# Minibinder variants against an EthD domain-containing protein

The target is an EthD domain-containing protein from Actinomycetes, and the sequence used here may be a single domain of it.

Target sequence: MTKTILHVEAQPVSRDPDILAEFDRWYDEVHLPELLAIDGVVAACRYAPAEPGDPYIAHYEIEGTPAEVVARIRKAAAGDMNFSDTLVRDPLPRIQVYEIVAEQQAAPNV

The site has a helical part, made of target Ala71, Arg74, Lys75, Ala77, Ala78 and Asp80, and a loop part, made of Phe83, Asp85, Leu87, Arg89, Leu92 and Pro93. The binder is a 79-residue minibinder.

Starting sequence: SAPELRAGVAQRLADLRAELEAVAAVADPGNRKTIEKKIFGLGFVEEFNRDAAELDREYYDFVDDLERRANRAIRRARQ

Modelled complex:
Amino acid sequence: MTKTILHVEAQPVSRDPDILAEFDRWYDEVHLPELLAIDGVVAACRYAPAEPGDPYIAHYEIEGTPAEVVARIRKAAAGDMNFSDTLVRDPLPRIQVYEIVAEQQAAPNV
Amino acid sequence: SAPELRAGVAQRLADLRAELEAVAAVADPGNRKTIEKKIFGLGFVEEFNRDAAELDREYYDFVDDLERRANRAIRRARQ
């Protein structure tokens, strides 16, 4: 079973607390639900940077043909998706496809 | 054919982008923001048109509607 991850770098227009609060609210309450409703998008998680200079990241777990799922996302993003004014719109959020090629877990201490 | 249809839509999208960018360059701030939102959505359609395995009637209707909405925004920005 091959799992595909969509790596998305979508940034807030600034990191002022009020902007981040709305960016996070929109992303969590509006955007992620809209993406999860798209056929083939089965899980989502977001990462805030631990360091000020690092980007905000979202990862989506994809099932099905990655190119077809990405195409559905692009069509939806151009159409009915609701985007916050707190999202940087230029440049367009970068979308990259990755496949999991190895997974391991730490063994419990014996 | 799918390649010829895809190329035709690509040209329509490129023409629309050029017009939106020209209007954004001279529009008032409020109208410019609206035009920039149209350019944002257009970018995803350009990627879809390039990469989709199949293009169907629903897609072409979507492009027609996107063009109509963008043209309304252009007309408002030019007044």
């Amino acid at each position: 079973m091959t799992k595909t991850i969509l790596h998305v770098e979508a940034q807030p227009v600034s990191r002022d607390p009020d902007i981040l609060a709305e960016f996070d609210r929109w992303y969590d309450e509006v955007h992620l639900p809209e993406l999860l409703a798209i056929d083939g998008v089965v899980a989502a998680c977001r990462y805030a940077p631990a360091e000020p200079g690092d980007p905000y990241i979202a990862h989506y777990e994809i099932e099905g043909t990655p190119a077809e799922v990405v195409a559905r996302i692009r069509k939806a993003a151009a159409g009915d998706m609701n985007f916050s004014d707190t999202l940087v719109r230029d440049p367009l959020p970068r979308i990259q496809v990755y496949e999991i090629v190895a997974e391991q877990q730490a063994a419990p201490n014996v | 054919s799918a390649p010829e249809l895809r190329a035709g839509v690509a040209q329509r999208l490129a023409d629309l982008r050029a017009e939106l960018e020209a209007v954004a360059a001279v529009a008032d701030p409020g109208n410019r923001k609206t035009i920039e939102k149209k350019i944002f959505g257009l970018g995803f359609v350009e990627e879809f048109n390039r990469d989709a395995a199949e293009l169907d009637r629903e897609y072409y209707d979507f492009v027609d509607d996107l063009e109509r909405r963008a043209n309304r925004a252009i007309r408002r920005a030019r007044q």

At the start, binder helix 2 lays Phe40 against target Phe83, Arg89, Leu92 and Pro93, and Phe44 against target Arg74, Ala77 and Leu92. Further along that helix, Glu47 meets target Leu92, and Phe48 meets target Ala71 and Arg74. From helix 3, binder Phe62 rests on target Ala78.

Every structure and binding effect here is a computed estimate, presumably a sensible one, and none has been measured. Each mutant is compared with the template, meaning the best design up to that point.

## G41Y

G41Y, in helix 2, is predicted to be damaging. Binder Gly41 only grazes target Ala78, and with tyrosine there the binder cannot be placed reliably. Glycine has no side chain, so it probably allows a close approach that a ring would obstruct.

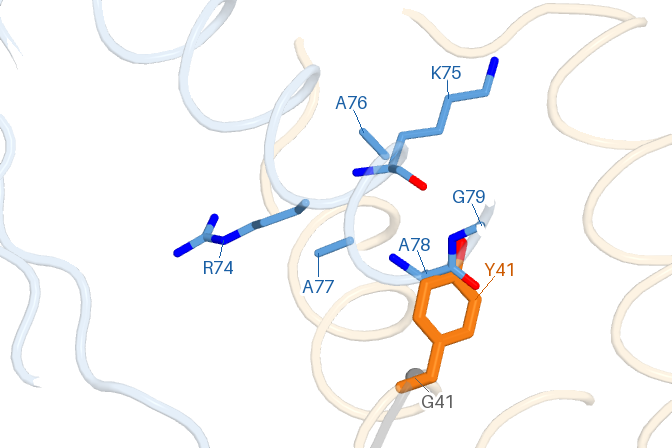
G41Y laid onto the template's pose, with the old residue in gray, the new side chain in orange and target Arg74 through Gly79 in blue. Throughout, dashed lines are the polar contacts of just the one model drawn; only those that persist from model to model count as bonds in the text.

## F40L

The F40L mutant scores far below the template. Binder Phe40 lies among target Phe83, Arg89, Leu92 and Pro93, whereas the leucine version finds no dependable binding position. Leucine is hydrophobic too, which suggests that the size or flatness of the ring matters.

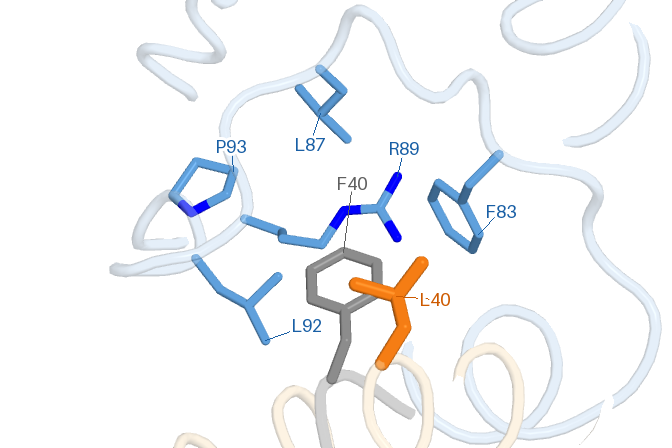
F40L with target Phe83, Leu87, Arg89, Leu92 and Pro93.

## L66H

In helix 3, L66H is predicted to be beneficial. Leucine and histidine alike just brush target Ala78, so the contacts do not explain why the more polar residue is favored. His66 is carried forward.

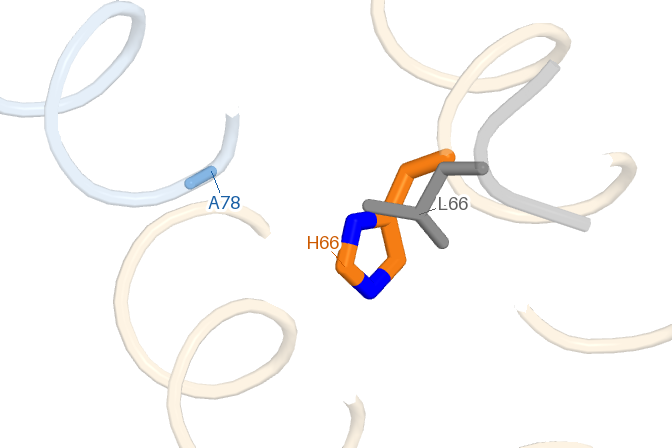
L66H beside target Ala78.

## F40D

F40D is predicted to diminish binding sharply. The ring that lay against the target's loops is gone, and the modelled complex becomes uncertain. Aspartate could in principle pair with target Arg89, but a short, charged group is probably a poor match for target Phe83, Leu92 and Pro93.

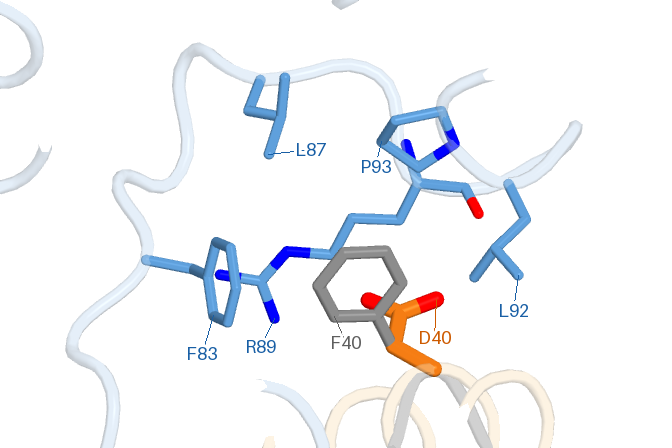
F40D laid onto the template's pose, with target Phe83, Leu87, Arg89, Leu92 and Pro93.

## V45Y

The prediction for V45Y is strongly deleterious. Binder Val45, a helical turn from Gly41, makes only glancing contact with target Ala78, and the tyrosine mutant has no trustworthy placement. There may be too little room here for a large ring.

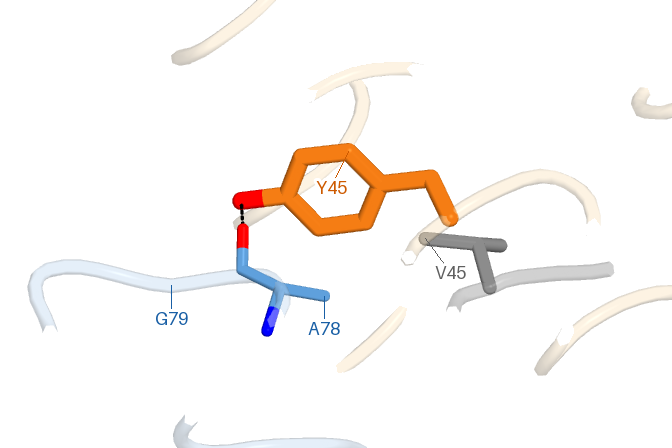
V45Y near target Ala78 and Gly79.

## F48H

F48H is predicted to boost binding. In the current template, binder Phe48 leans on target Ala71 and Lys75, while histidine only skims Ala71 and Arg74. Elsewhere, binder Phe62 gains contact with target Arg74, and binder Phe44 loses contact with target Ala78. A smaller, more polar ring may suit this charged end of the site, although the shifts nearby could also contribute. His48 joins His66 in the template.

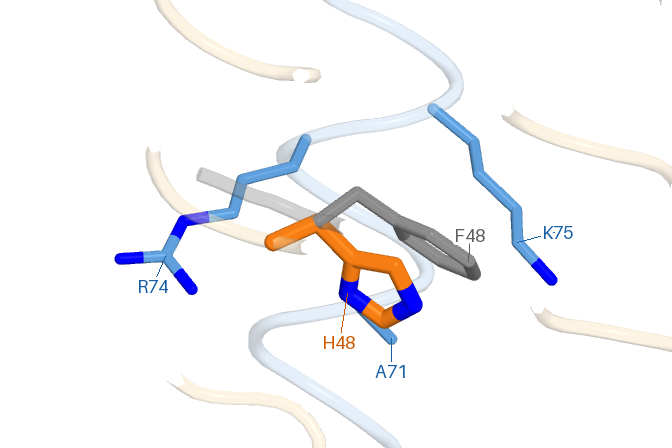
F48H with target Ala71, Arg74 and Lys75.

## G41L

With G41L, the design scores far below the template. The light touch of binder Gly41 on target Ala78 gives way to a complex that cannot be modelled with confidence. An aromatic and an aliphatic replacement both fare badly, pointing to lack of space as the likely cause.

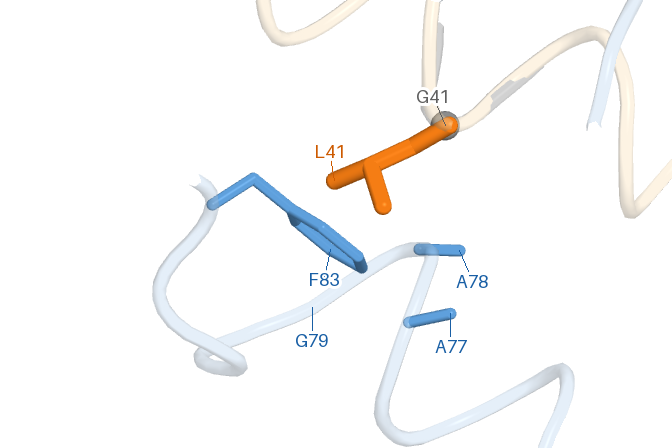
G41L laid onto the template's pose, with target Ala77, Ala78, Gly79 and Phe83.

## D51P

D51P is predicted to be highly damaging. Binder Asp51 forms a salt bridge with target Arg74, and proline keeps no lasting contact with the target. Proline also lacks the backbone amide hydrogen used in helical hydrogen bonds, so the penalty may reflect a distorted helix 2 as well as the lost charge pair.

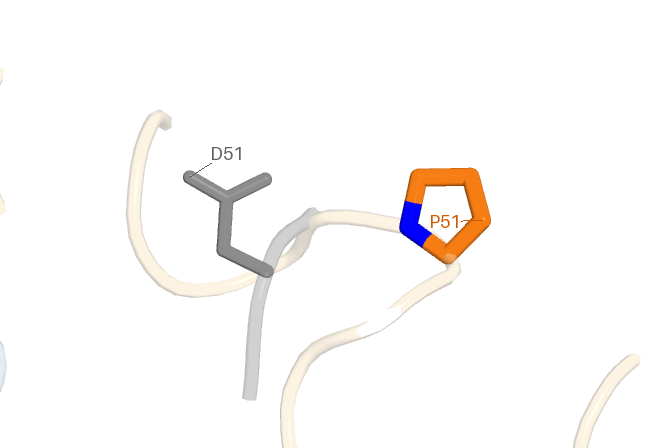
D51P with the template binder laid onto the mutant's pose and no target residue near enough to draw.

## F44Y

The F44Y mutant scores below the template. Either ring sits against target Arg74, Ala77 and Leu92, but with tyrosine, binder His48 gains packing against Arg74 and binder Phe62 loses it. The added hydroxyl may be awkward to accommodate in a largely nonpolar contact.

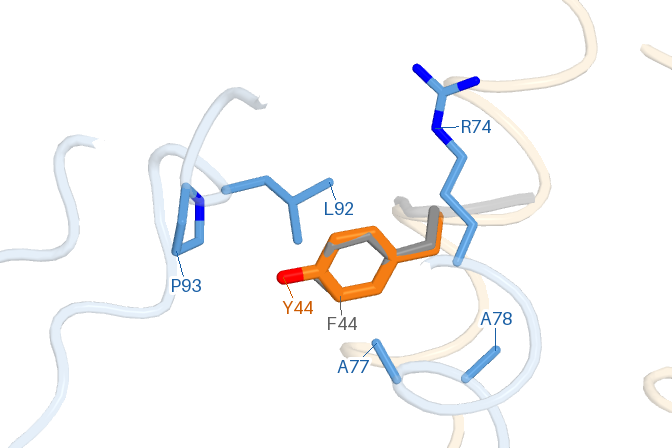
F44Y among target Arg74, Ala77, Ala78, Leu92 and Pro93.

## F40Q

F40Q is predicted to be severely deleterious. Without the contacts of binder Phe40 to the target's loops, no convincing arrangement of the two chains emerges. Glutamine is uncharged, so the trouble at this position seems to go beyond charge to the loss of a broad nonpolar surface.

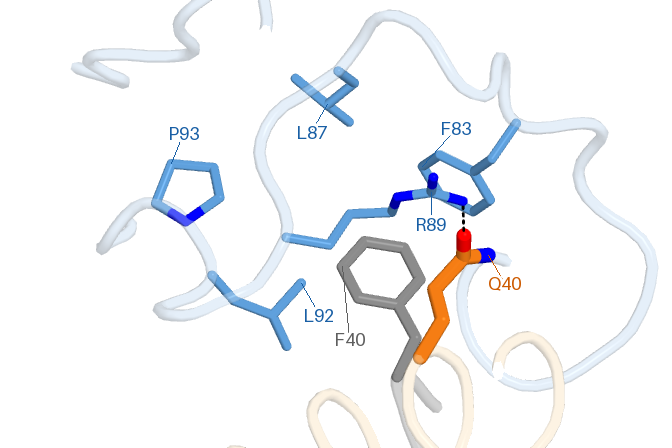
F40Q with target Phe83, Leu87, Arg89, Leu92 and Pro93.

## K33Y

K33Y, in helix 2, is predicted to diminish binding greatly. Binder Lys33 makes a salt bridge with target Asp85, whereas tyrosine finds no consistent partner. Binder His48 gains a hydrogen bond and packing with target Arg74, without rescuing the mutant. The broken bridge is the most visible loss, but this edit cannot separate it from the effect of adding a bulky, uncharged ring.

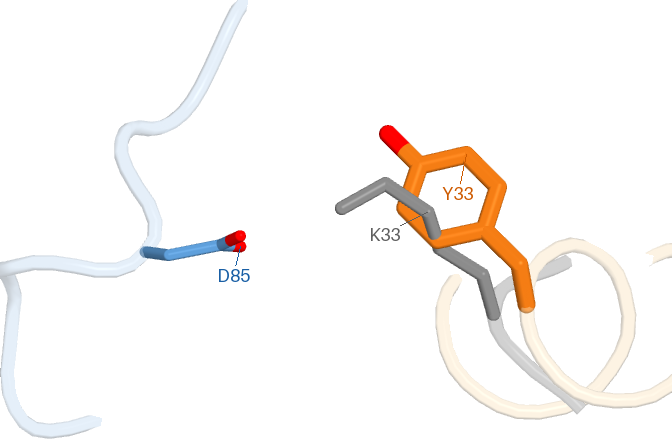
K33Y beside target Asp85.

## Y59T

Y59T is predicted to be advantageous. Neither tyrosine nor threonine at this helix 3 position holds a contact with the target, so any benefit is presumably indirect, perhaps through the binder's own fold. The template takes on Thr59 alongside His48 and His66.

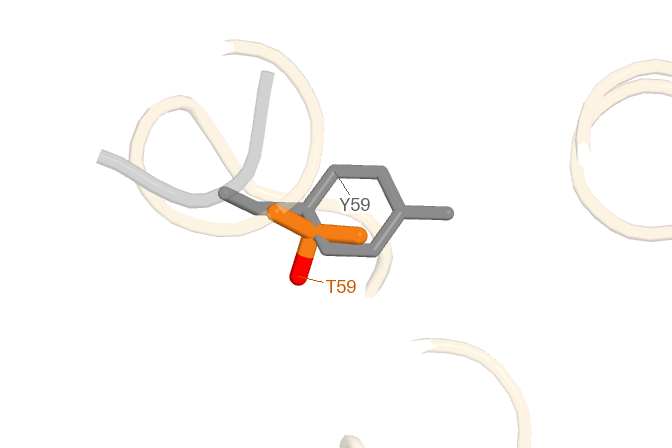
Y59T, with no target residue close enough to be shown.

## K37D

K37D is predicted to be neutral. Binder Lys37, in helix 2, has no regular partner on the target, while aspartate forms a salt bridge with target Arg89. However, binder Lys33 now lies near that same arginine, and repulsion between these positive charges may offset the new pair. The template keeps Lys37.

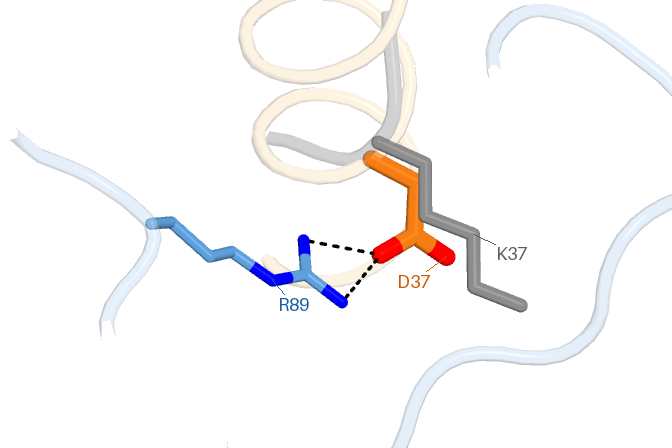
K37D beside target Arg89.

## L55V

The L55V mutant scores above the template. The position lies in the binder loop between helices 2 and 3, and neither residue engages the target persistently. The contacts offer no explanation, though a shorter side chain might alter how the loop settles. Val55 is retained as well.

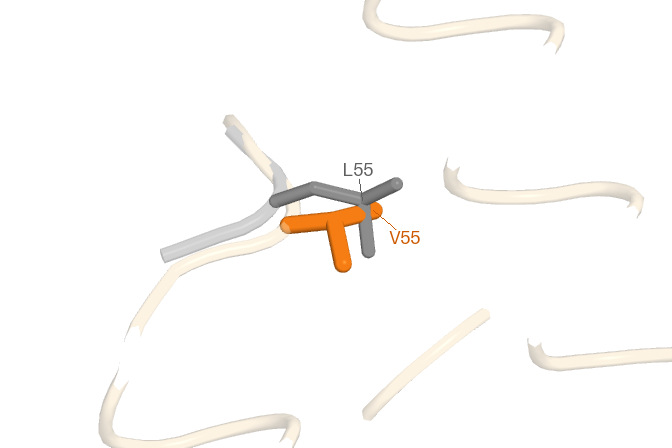
L55V, with no target residue within drawing range.

## F40N

A large drop in binding is predicted for F40N. Where phenylalanine fits closely, asparagine only grazes target Phe83, Arg89 and Leu92 and no longer reaches Pro93. Binder Phe44 picks up contact with target Phe83, but the small amide apparently leaves this patch poorly filled.

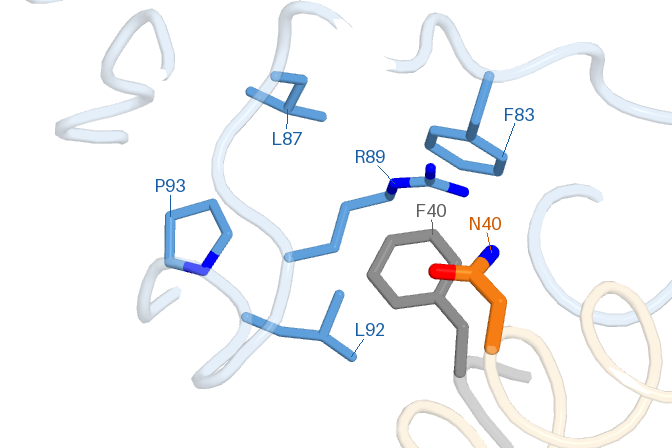
F40N with target Phe83, Leu87, Arg89, Leu92 and Pro93.

## L42A

L42A scores far below the template. Binder Leu42 makes no sustained contact with the target, yet with alanine the binder's placement becomes unreliable. The leucine may belong to the binder's core, supporting helix 2 so that Phe40 and Phe44 face the target.

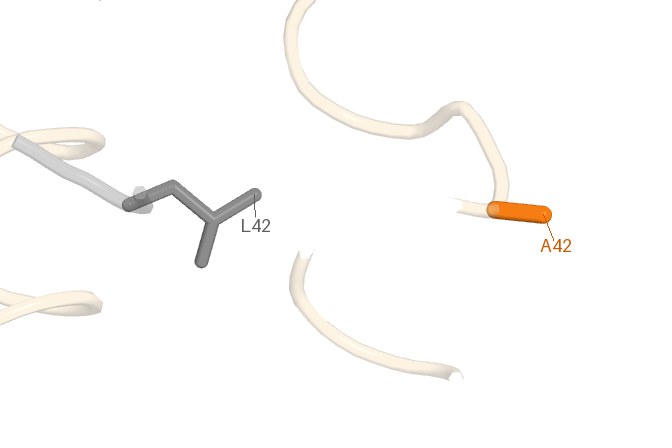
L42A laid onto the template's pose, with no target residue near enough to draw.

## K33R

K33R is predicted to be tolerated, scoring about level with the template. Arginine keeps the positive charge but loses the salt bridge from binder Lys33 to target Asp85. That bridge therefore seems dispensable, and the K33Y penalty more likely stems from the ring or from the loss of charge itself. Lys33 stays.

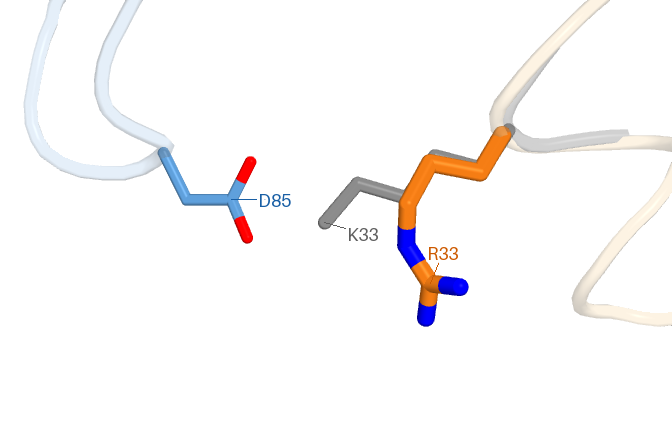
K33R beside target Asp85.

## F40L on the updated template

Made in a template that now carries His48, Val55, Thr59 and His66, F40L is predicted to be deleterious. Leucine keeps the contacts with target Phe83 and Arg89 but gives up Leu92 and Pro93. Binder Lys37 gains a hydrogen bond to the backbone of target Met81, and binder Phe44 reaches target Phe83. The penalty is milder than in the starting design, but leucine still appears to cover too little of the patch.

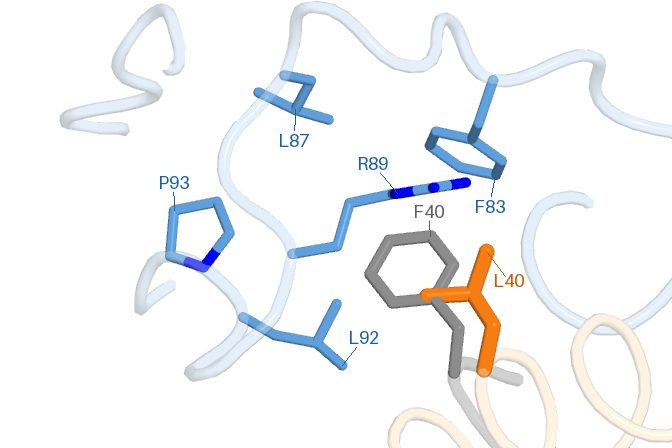
F40L with target Phe83, Leu87, Arg89, Leu92 and Pro93.

## F44Q

F44Q is predicted to be very damaging. Like phenylalanine, glutamine lies against target Arg74, Ala77, Ala78 and Leu92, and it adds a hydrogen bond to Arg74. Yet binder Phe40 loses target Pro93, and binder Glu47 loses both its salt bridge to target Arg74 and its contact with Leu92. The ring probably helps position its neighbors, a role that the new hydrogen bond does not replace.

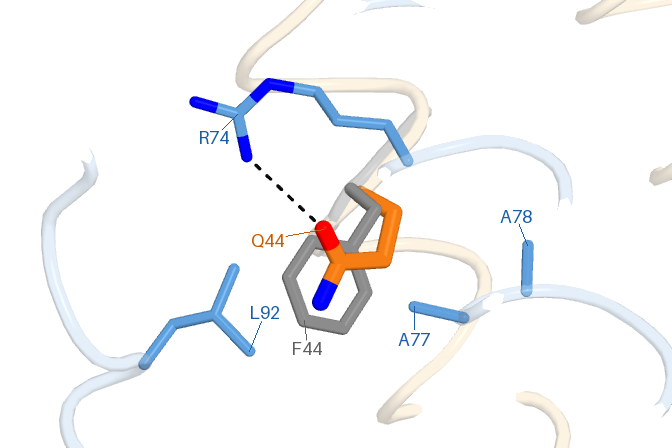
F44Q among target Arg74, Ala77, Ala78 and Leu92.

## The best design: F48H, L55V, Y59T and L66H

The highest-ranked variant combines these four edits. It scores far above the starting design, and its interface is predicted with confidence.

Final sequence: SAPELRAGVAQRLADLRAELEAVAAVADPGNRKTIEKKIFGLGFVEEHNRDAAEVDRETYDFVDDHERRANRAIRRARQ

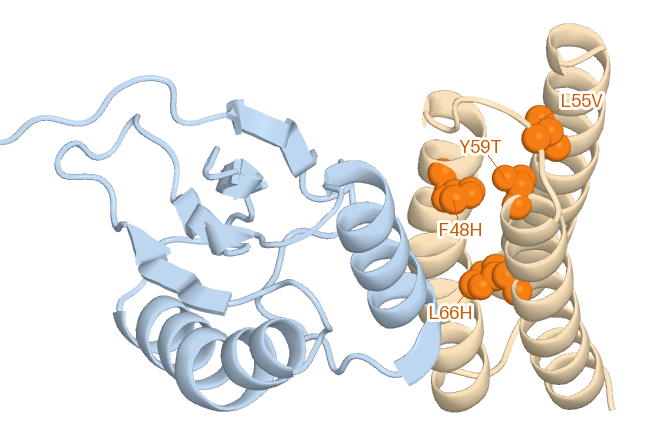
The whole final complex, with the target in pale blue, the binder in pale orange and the side chains that differ from the start as orange spheres.

## What this target wants from a binder

The predictions favor phenylalanine at binder positions 40 and 44. Phe40 covers target Phe83, Arg89, Leu92 and Pro93, while Phe44 spans target Arg74, Ala77, Ala78 and Leu92. Every replacement tried scores lower, even leucine at 40 and tyrosine at 44. Binder Phe62, which is never varied, extends the packing over target Arg74, Lys75 and Ala78.

Around these rings, the modelled interface pairs acidic binder residues with the target's basic ones: Glu47 and Asp51 with target Arg74, and Glu58 with target Lys75. Binder Arg50 sits near target Arg74, a possible repulsion that remains untested. Individual salt bridges need not be decisive, since lysine and arginine do about equally well at binder position 33, and a new bridge from position 37 brings no net gain.

Away from the main contacts, the predictions favor histidine at binder positions 48 and 66, valine at 55 and threonine at 59. They argue against adding bulk at Gly41 or Val45 opposite target Ala78, against tyrosine at 33 and proline at 51, and against trimming binder Leu42 to alanine.